# Fitting a helical minibinder to a LysR-family protein

The starting design is a 90-residue minibinder that lays helices 1 and 4 against its target, a LysR-family regulatory helix-turn-helix protein from Thermoactinomycetaceae.

Target sequence, possibly a single domain: MEIYQLRYFLTIVKCKNFTKAAKQLHITQPALSKQMKCLEEEMRQKLLLRTRKGVQLTPEGKLLKKHAETILMEVEKVNQYIKKESV

Starting design: SRKILLLIIKAYIYRLIKRFLKSILKSGGADKKDVDDILKILEKADASNVDKTFSDADKIVDSSNFSKNFKDSLKNFVKLYLNVKKDLKE

Backbone model:
């Protein structure tokens, strides 16, 4: 599990659409879809459901969303600190 | 299952905490004893002692030479880890 995969996941959740999220992330939709499949394989869970109404979260997806939001916020703070402390 | 997902999340947060502590230790921003004490406290935690575990870690972090912003972020990571561990009921 990598930080960029969590950012991709949360962007899809926000946009509710893979194509729209891929545009915001400046990547192709196939690349985004591949990374979400890799994330689901690592987590051994389905996280996202593609429906006619758009993208929805599984129960496991909702659980990951809750934790991923806090993880990303704190990682960004610490990265700014480490960057300031290095060199 | 939710348990498997929570175990993976817990392991990832612990790895992040270790990585951040090691980075600050290399830069001279932390005492090795404080780093080791924080990690030992987190390894011994279970669902029944989460509040005490957080209080013990909080005291070590507050007494450390870490910057305020890093102290705050580290406490938040410790809290996140312990909340996941509480949800596992371990």
């Amino acid at each position: 599990m990598e930080i960029y995969q969590l950012r991709y996941f949360l962007t899809i959740v926000k946009c509710k659409n893979f194509t729209k999220a891929a545009k915001q992330l400046h990547i192709t939709q196939p690349a985004l879809s591949k990374q979400m499949k890799c994330l689901e394989e690592e987590m051994r869970q389905k996280l996202l459901l593609r429906t006619r109404k758009g993208v929805q979260l599984t129960p496991e997806g909702k659980l990951l969303k809750k934790h991923a939001e806090t993880i990303l916020m704190e990682v960004e703070k610490v990265n700014q600190y480490i960057k300031k402390e290095s060199v | 299952s939710r348990k498997i997902l929570l175990l993976i999340i817990k392991a990832y947060i612990y790895r992040l905490i270790k990585r951040f502590l090691k980075s600050i230790l290399k830069s001279g921003g932390a005492d090795k004893k404080d780093v080791d004490d924080i990690l030992k406290i987190l390894e011994k935690a279970d669902a029944s002692n989460v509040d005490k575990t957080f209080s013990d870690a909080d005291k070590i972090v507050d007494s450390s030479n870490f910057s305020k912003n890093f102290k705050d972020s580290l406490k938040n990571f410790v809290k996140l880890y312990l909340n996941v561990k509480k949800d596992l009921k371990e």

Binder helix 1 runs from target Met43 and Leu63, past Ile71 and Val75, to Val78 and Tyr81. Helix 4 lies alongside, covering target Thr70, Glu74 and their neighbors. Every structure and outcome here reflects a computed view of the interface, not a laboratory measurement.

Edits always name binder residues. Each design is built from, and compared with, the best design so far, and its edits are dropped unless stated otherwise.

## The central faces of helices 1 and 4

The first design is Ile4Tyr + Ile9Trp + Leu16Phe. Ile9 rests against target Leu64 and His67, while Ile4 grazes target Met43 and Gln45, and Leu16 grazes target Ile71 and Val75. Predicted engagement of the target wanes sharply. No reliable binding arrangement emerges, perhaps because three added aromatic rings crowd the helix face.

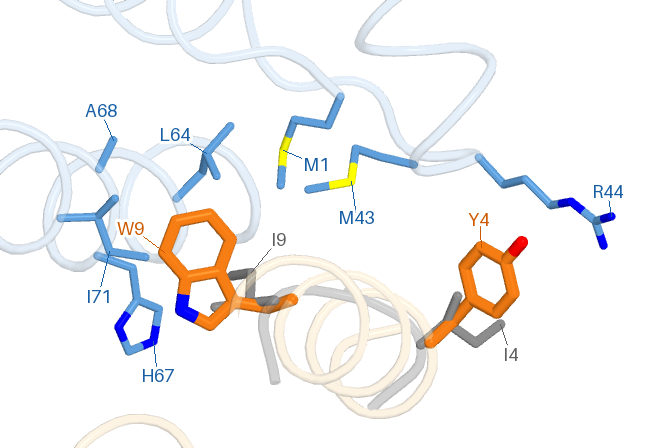
Ile9Trp and Ile4Tyr, with old side chains gray, new ones orange, and target residues including Met43, Leu64 and His67 blue. Throughout, dashed lines are the polar contacts of just the one model drawn; the text counts only contacts that most of the models share.

Ile9Tyr + Tyr12Ile changes the same isoleucine along with Tyr12, which touches target Met1, Ile3 and Ile71. This binder should bind far less avidly than the starting design. Again it cannot be placed with confidence. Position 9 may lack room for a ring, although neither design tests that alone.

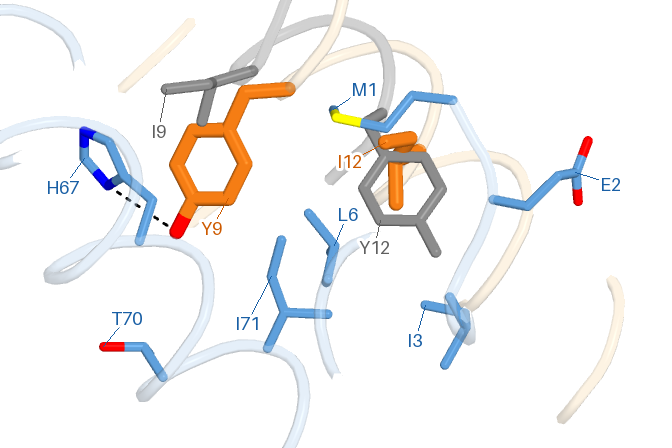
Ile9Tyr and Tyr12Ile with target Met1, Ile3, His67 and Ile71.

The binder is next changed by Phe20Glu + Phe77Met. Phe20 lies on target Val75 and Val78, and Phe77 on target Glu74 and Val75. What follows for predicted binding is severe impairment. Both positions lose target Val75, and this lost nonpolar packing probably outweighs a new hydrogen bond from binder Ser73 to the backbone of target Glu74.

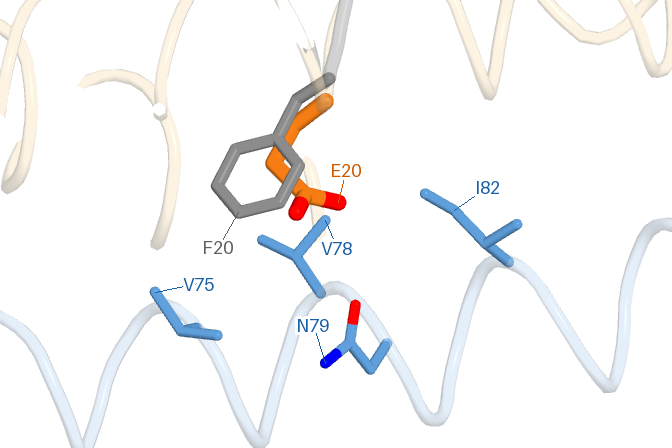
Phe20Glu with target Val75, Val78, Asn79 and Ile82.

Leu16Val + Leu80Arg alters the lightly engaged Leu16 and the leucine that sits on target Thr70. Note that the pair greatly weakens predicted affinity. There is no dependable complex to inspect, but a long, charged arginine may be a poor substitute at a packing position.

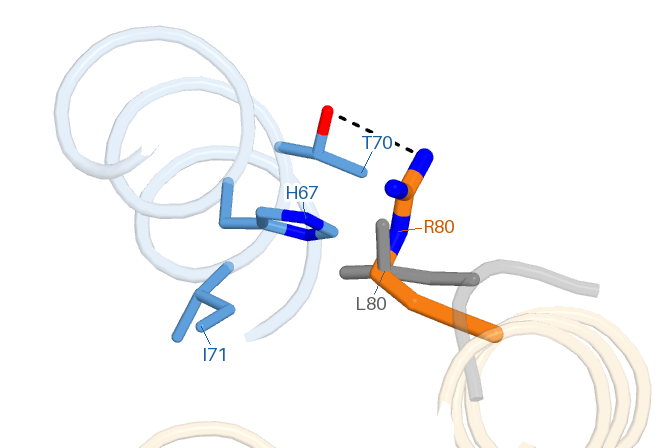
Leu80Arg with target His67, Thr70 and Ile71.

Ser23Ile + Phe77Arg replaces a serine that skims target Ile82 and the ring over target Glu74 and Val75. The computed effect on binding is strongly detrimental. The binder's placement becomes uncertain. Arginine could in principle pair with target Glu74, but the neighboring valine may need a hydrophobic partner more.

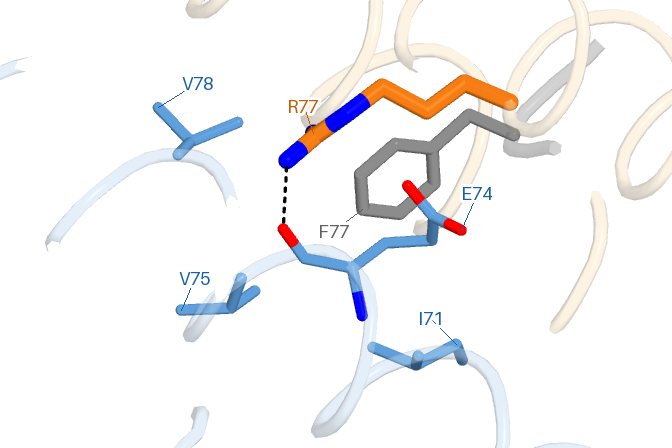
Phe77Arg with target Ile71, Glu74, Val75 and Val78.

In Ile8Val + Leu16Gln, the original Ile8 touches target Met43, and Leu16 just reaches target Ile71 and Val75. The modelled interaction benefits, and both edits are carried forward. Val8 meets target Met1 and Glu42 as well as Met43, and Gln16 settles on target Val75. Elsewhere, binder Arg2 forms a salt bridge with target Glu60 and binder Arg19 hydrogen-bonds to target Asn79, though some aromatic packing is lost. Such scattered changes suggest that the helix reseats itself.

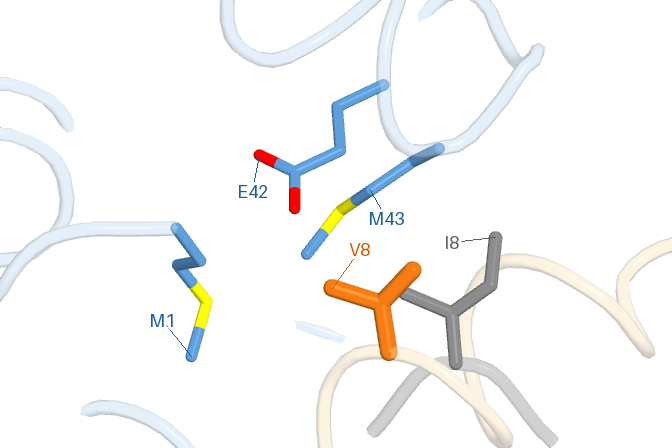
Ile8Val with target Met1, Glu42 and Met43.

## The polar rim and the target's N-terminus

Arg19Tyr + Ser27Tyr + Asp87Gln changes three polar residues. Arg19 contacts target Asn79 and Ile82, Ser27 brushes target Tyr81 and Glu85, and Asp87 pairs with target Lys66 and hydrogen-bonds to His67. Predicted engagement persists essentially unchanged, so the edits are set aside. Positions 19 and 87 lose their polar bonds, while Tyr27 reaches target Ser86 and binder Arg15 finds target Met1 and Glu2. Gains and losses may cancel.

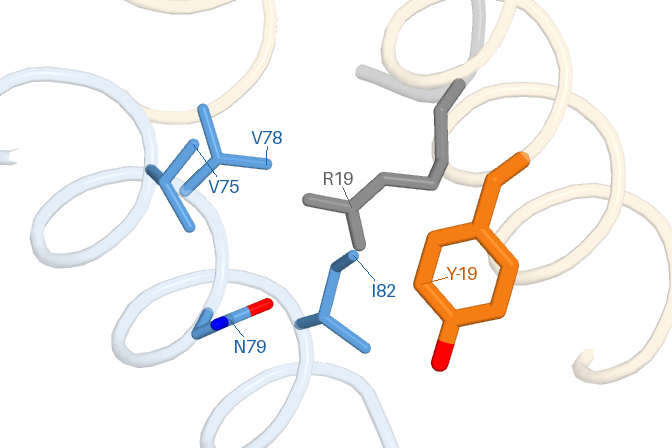
Arg19Tyr with target Val75, Val78, Asn79 and Ile82.

Tyr12Leu + Asp87Glu replaces the tyrosine now on target Met1 and Ile71 and lengthens the acid facing target Lys66 and His67. This binder should bind more avidly than the best design so far, and it takes over that role. Leu12 nestles among target Met1, Ile3 and Leu6, while Glu87 keeps only the bond to target His67. Binder Arg15 gains a hydrogen bond to the backbone of target Met1 and a salt bridge with Glu2, although binder Arg2 loses its own bridge. Leucine plausibly fits this hydrophobic cluster better than the longer, hydroxyl-tipped tyrosine.

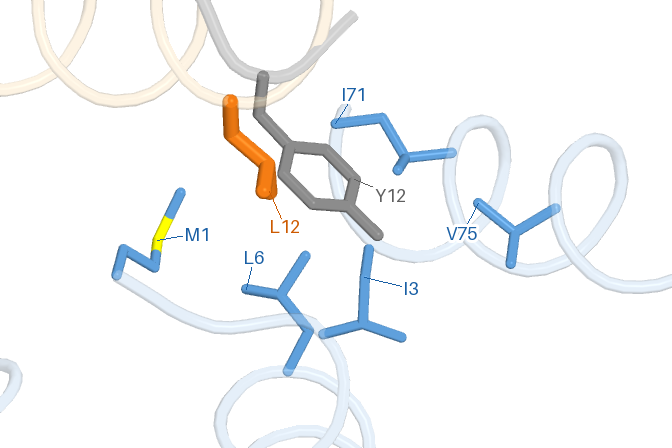
Tyr12Leu with target Met1, Ile3, Leu6 and Ile71.

Now the binder is changed by Leu12Trp + Ser27Glu + Asn69Tyr. Leu12 occupies that cluster, Ser27 has no lasting contact, and Asn69 touches target Tyr81. The predicted consequence is a large impairment. Trp12 hydrogen-bonds to the backbone of target Met1 but trades target Leu6 for Ile71, and the salt bridge from binder Arg15 disappears. Tyr69 adds a bond to the backbone of target Lys77, while Glu27 stays free. The bulky indole may displace the target's N-terminus, at a cost the new hydrogen bonds cannot repay.

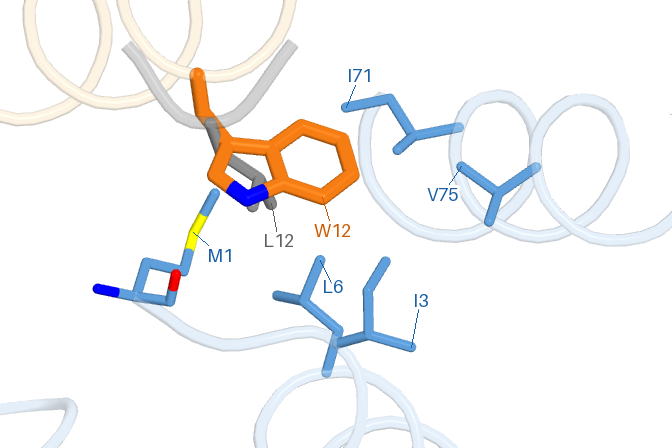
Leu12Trp with target Met1, Ile3, Leu6 and Ile71.

Ile13Arg + Leu80Trp replaces the residues resting on target Ile71 and Thr70, respectively. Together they weaken predicted affinity greatly. Yet Arg13 hydrogen-bonds to target His67 and Thr70 and forms a salt bridge with Glu74, and Trp80 still meets target Thr70. Meanwhile binder Val8, Leu12 and Gln16 lose target Glu42, Leu6 and Ile3, respectively. Larger side chains here may pry the adjacent packing loose, and burying a charge is costly.

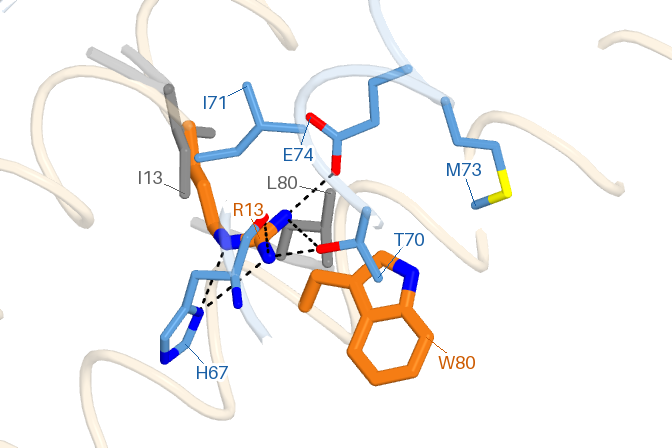
Ile13Arg and Leu80Trp with target His67, Thr70, Ile71 and Glu74.

## The start of helix 1 and the interface flanks

Leu5Thr + Phe20Leu shrinks a leucine on target Met43, Glu60 and Leu63 and the ring on target Val75 and Val78. The expected effect on binding is neutral. Thr5 retains target Met43 and Leu63, and Leu20 retains target Val78, which may be all the packing these positions need.

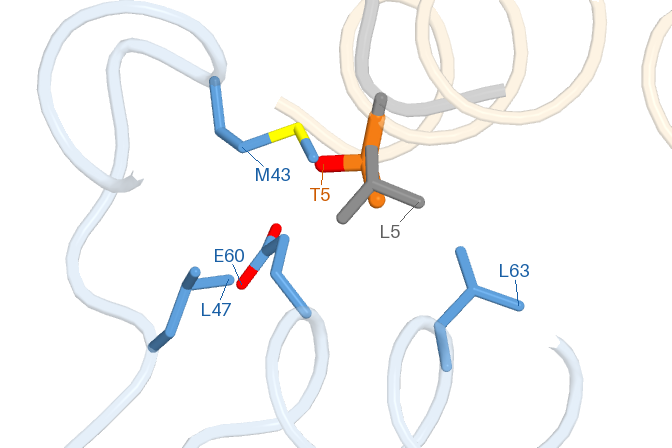
Leu5Thr with target Met43, Leu47, Glu60 and Leu63.

Ile4Leu + Phe20Asn + Ser67Asp revisits that ring, together with Ile4, on target Met43 and Arg44, and Ser67, which scarcely reaches target Glu85. The modelled interaction is essentially unaffected. Leu4 keeps the same partners, Asn20 holds target Val78, and Asp67 makes no stable contact. Position 20 apparently needs no ring, so the earlier loss with Phe20Glu + Phe77Met more likely reflects the added charge or the change at 77.

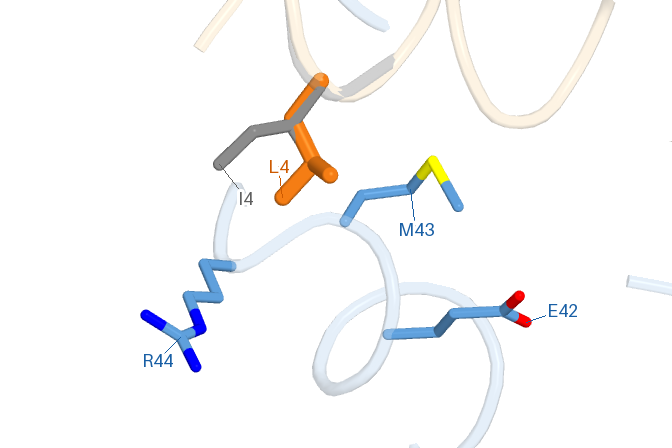
Ile4Leu with target Glu42, Met43 and Arg44.

In Ser1Asn + Asn69Gln, the original serine hovers by target Met43, Arg44 and Gln45, and Asn69 leans on target Tyr81. Predicted engagement stays about level. Asn1 makes a backbone hydrogen bond to target Gln45, and Gln69 remains on target Tyr81. A bond at a flexible chain end is probably worth little.

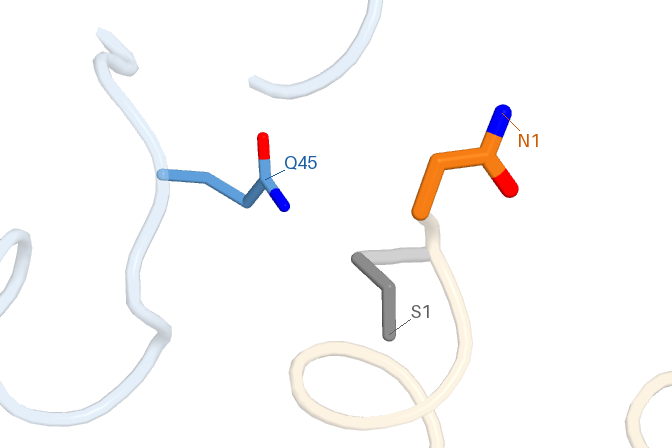
Ser1Asn with target Gln45.

Ser1His + Gln16Trp changes the same serine and the glutamine now touching target Ile3. This binder should bind far less avidly than the best design so far. His1 makes the backbone bond to target Gln45, and Trp16 touches target Ile3 and Val75, so the contacts do not explain the drop. Excess bulk at 16 is one possibility, consistent with the design containing Leu16Phe.

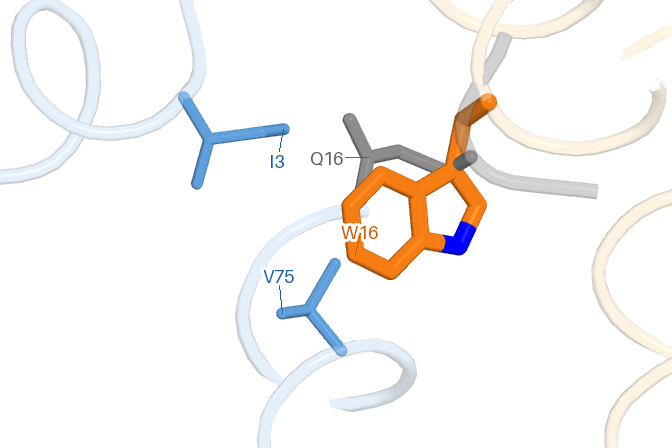
Gln16Trp with target Ile3 and Val75.

The next change is Arg15Glu + Glu87Met. Arg15 holds the backbone of target Met1 and the charge of Glu2, and Glu87 hydrogen-bonds to target His67. What follows is a steep fall in predicted binding. All these bonds vanish. Since position 87 earlier lost its bonds in a neutral design, the likelier cause is the charge reversal at 15, which could repel target Glu2.

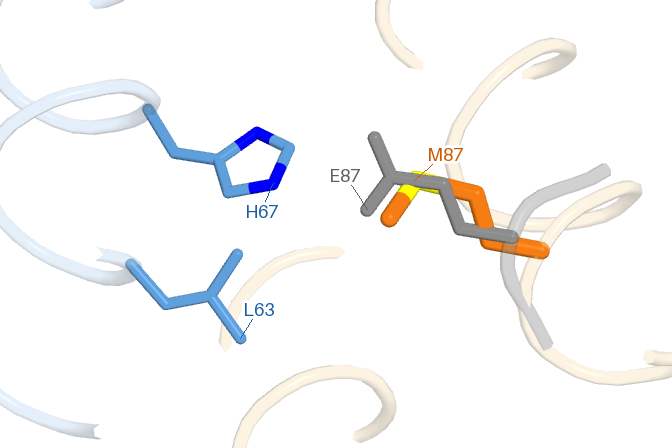
Glu87Met with target Leu63 and His67.

## The loop after helix 1 and the hydrophobic core

Arg19Lys + Ser23Thr + Gly28Phe alters three residues with little contact. Arg19 now only brushes target Glu2, Ser23 skims target Ile82, and Gly28 has no consistent partner. These edits improve predicted affinity and are all carried forward. Thr23 sits against target Ile82, Phe28 covers target Ile82, Glu85 and Ser86, and Lys19 stays free. The gain probably comes from extending the interface over the end of the target's last helix, though no edit is tested alone.

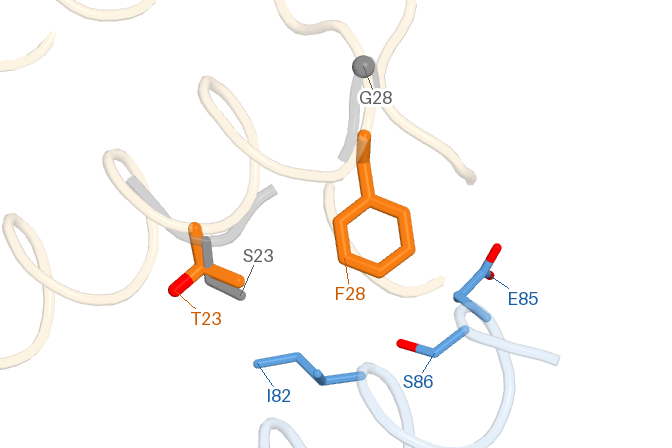
Gly28Phe and Ser23Thr with target Ile82, Glu85 and Ser86.

Val8Ile + Leu12Ala + Phe28Arg replaces that new ring, the valine on target Met1, Glu42 and Met43, and the leucine among target Met1, Ile3, Leu6 and Ile71. The computed effect on binding is detrimental. Ile8 keeps the same partners, but Ala12 hardly reaches even target Met1. Arg28 forms a salt bridge with target Glu85 while giving up Ile82 and Ser86. Lost hydrophobic packing at both sites is the likely cost.

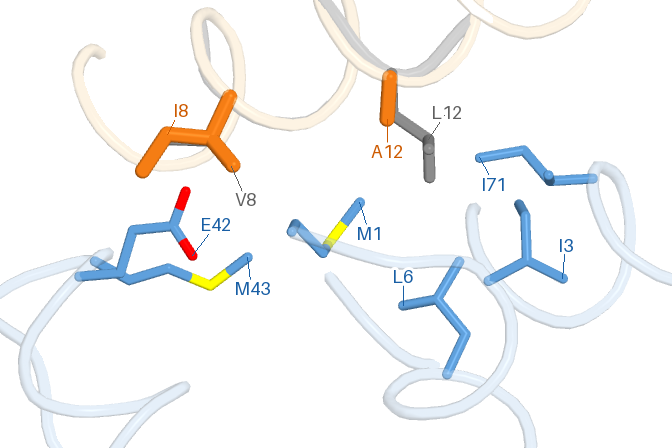
Val8Ile and Leu12Ala with target Met1, Ile3, Leu6 and Met43.

In Phe77Leu + Leu80Ile, the original ring spans target Glu74, Val75 and Val78, and Leu80 touches target Thr70 and Glu74. The predicted interaction suffers. Leu77 keeps only target Glu74, and Ile80 only target Thr70. Hydrophobicity alone seems insufficient here, as reach and shape appear to matter too.

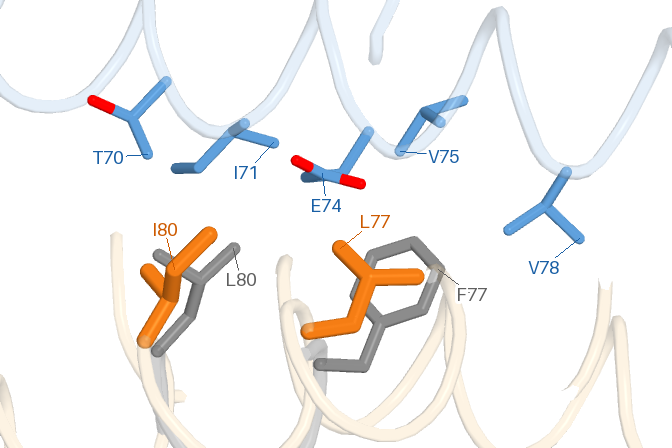
Phe77Leu and Leu80Ile with target Thr70, Glu74, Val75 and Val78.

Leu5Ile + Ala30Met changes the leucine on target Met43, Glu60 and Leu63 and a loop alanine with no regular partner. Predicted engagement wanes. Ile5 keeps those contacts and adds target Gln45, and Met30 stays free, but binder Phe28 loses target Ile82. Since threonine was tolerated at 5, a disturbance of the loop by methionine is a reasonable guess.

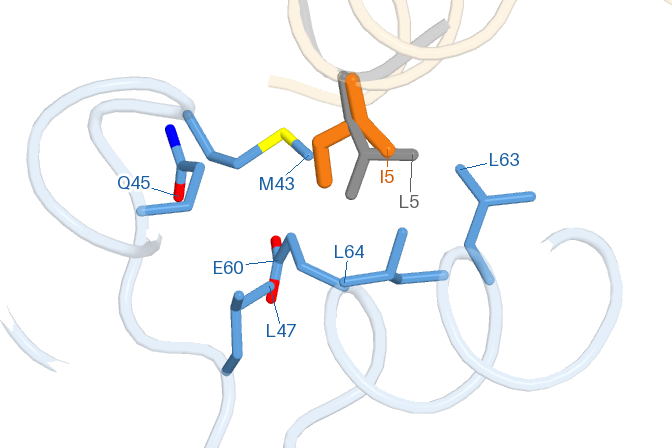
Leu5Ile with target Met43, Gln45, Glu60 and Leu63.

## The whole interface

The overall best design is Ile8Val + Tyr12Leu + Leu16Gln + Arg19Lys + Ser23Thr + Gly28Phe + Asp87Glu. Its interface is modelled with confidence, and it is predicted to bind far better than the starting design.

Final sequence: SRKILLLVIKALIYRQIKKFLKTILKSFGADKKDVDDILKILEKADASNVDKTFSDADKIVDSSNFSKNFKDSLKNFVKLYLNVKKELKE

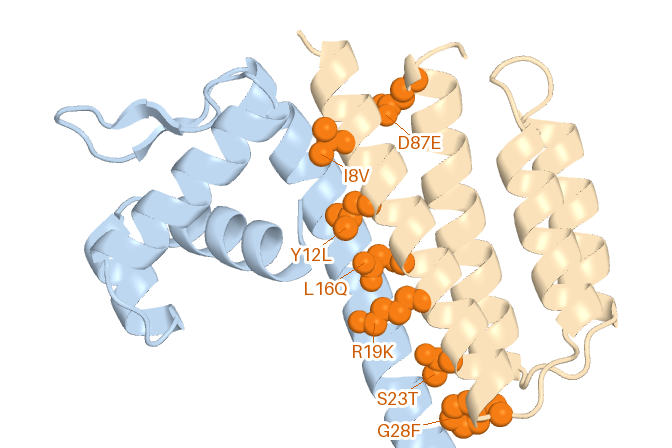
The final complex, with the target pale blue, the binder pale orange, and side chains that differ from the start as orange spheres.

The predictions favor a continuous, closely fitted hydrophobic face, although each positional preference is inferred from edits made in groups. On helix 1, they favor medium aliphatic side chains: Val8 by target Met43, Ile9 by target Leu64, Leu12 in the target's N-terminal cluster, and Ile13 on target Ile71. On helix 4, they favor Phe77 reaching target Val75 and Val78, with Leu80 on target Thr70. Binder Thr23 and Phe28 extend the packing to target Ile82.

Around this face, they favor a positive Arg15 near target Glu2, a glutamine at 16 beside target Ile3 and, less clearly, an acid at 87 facing target His67. Binder positions 1, 4 and 20 tolerate some uncharged substitutions.

The changes to avoid in the binder are large rings at 9, 12, 16 and 80, arginine at 13, 77 and 80, acids at 15 and possibly 20, and side chains too small to fill positions 12 and 77. In these predictions, extra hydrogen bonds and salt bridges do not rescue a design that gives up its central packing.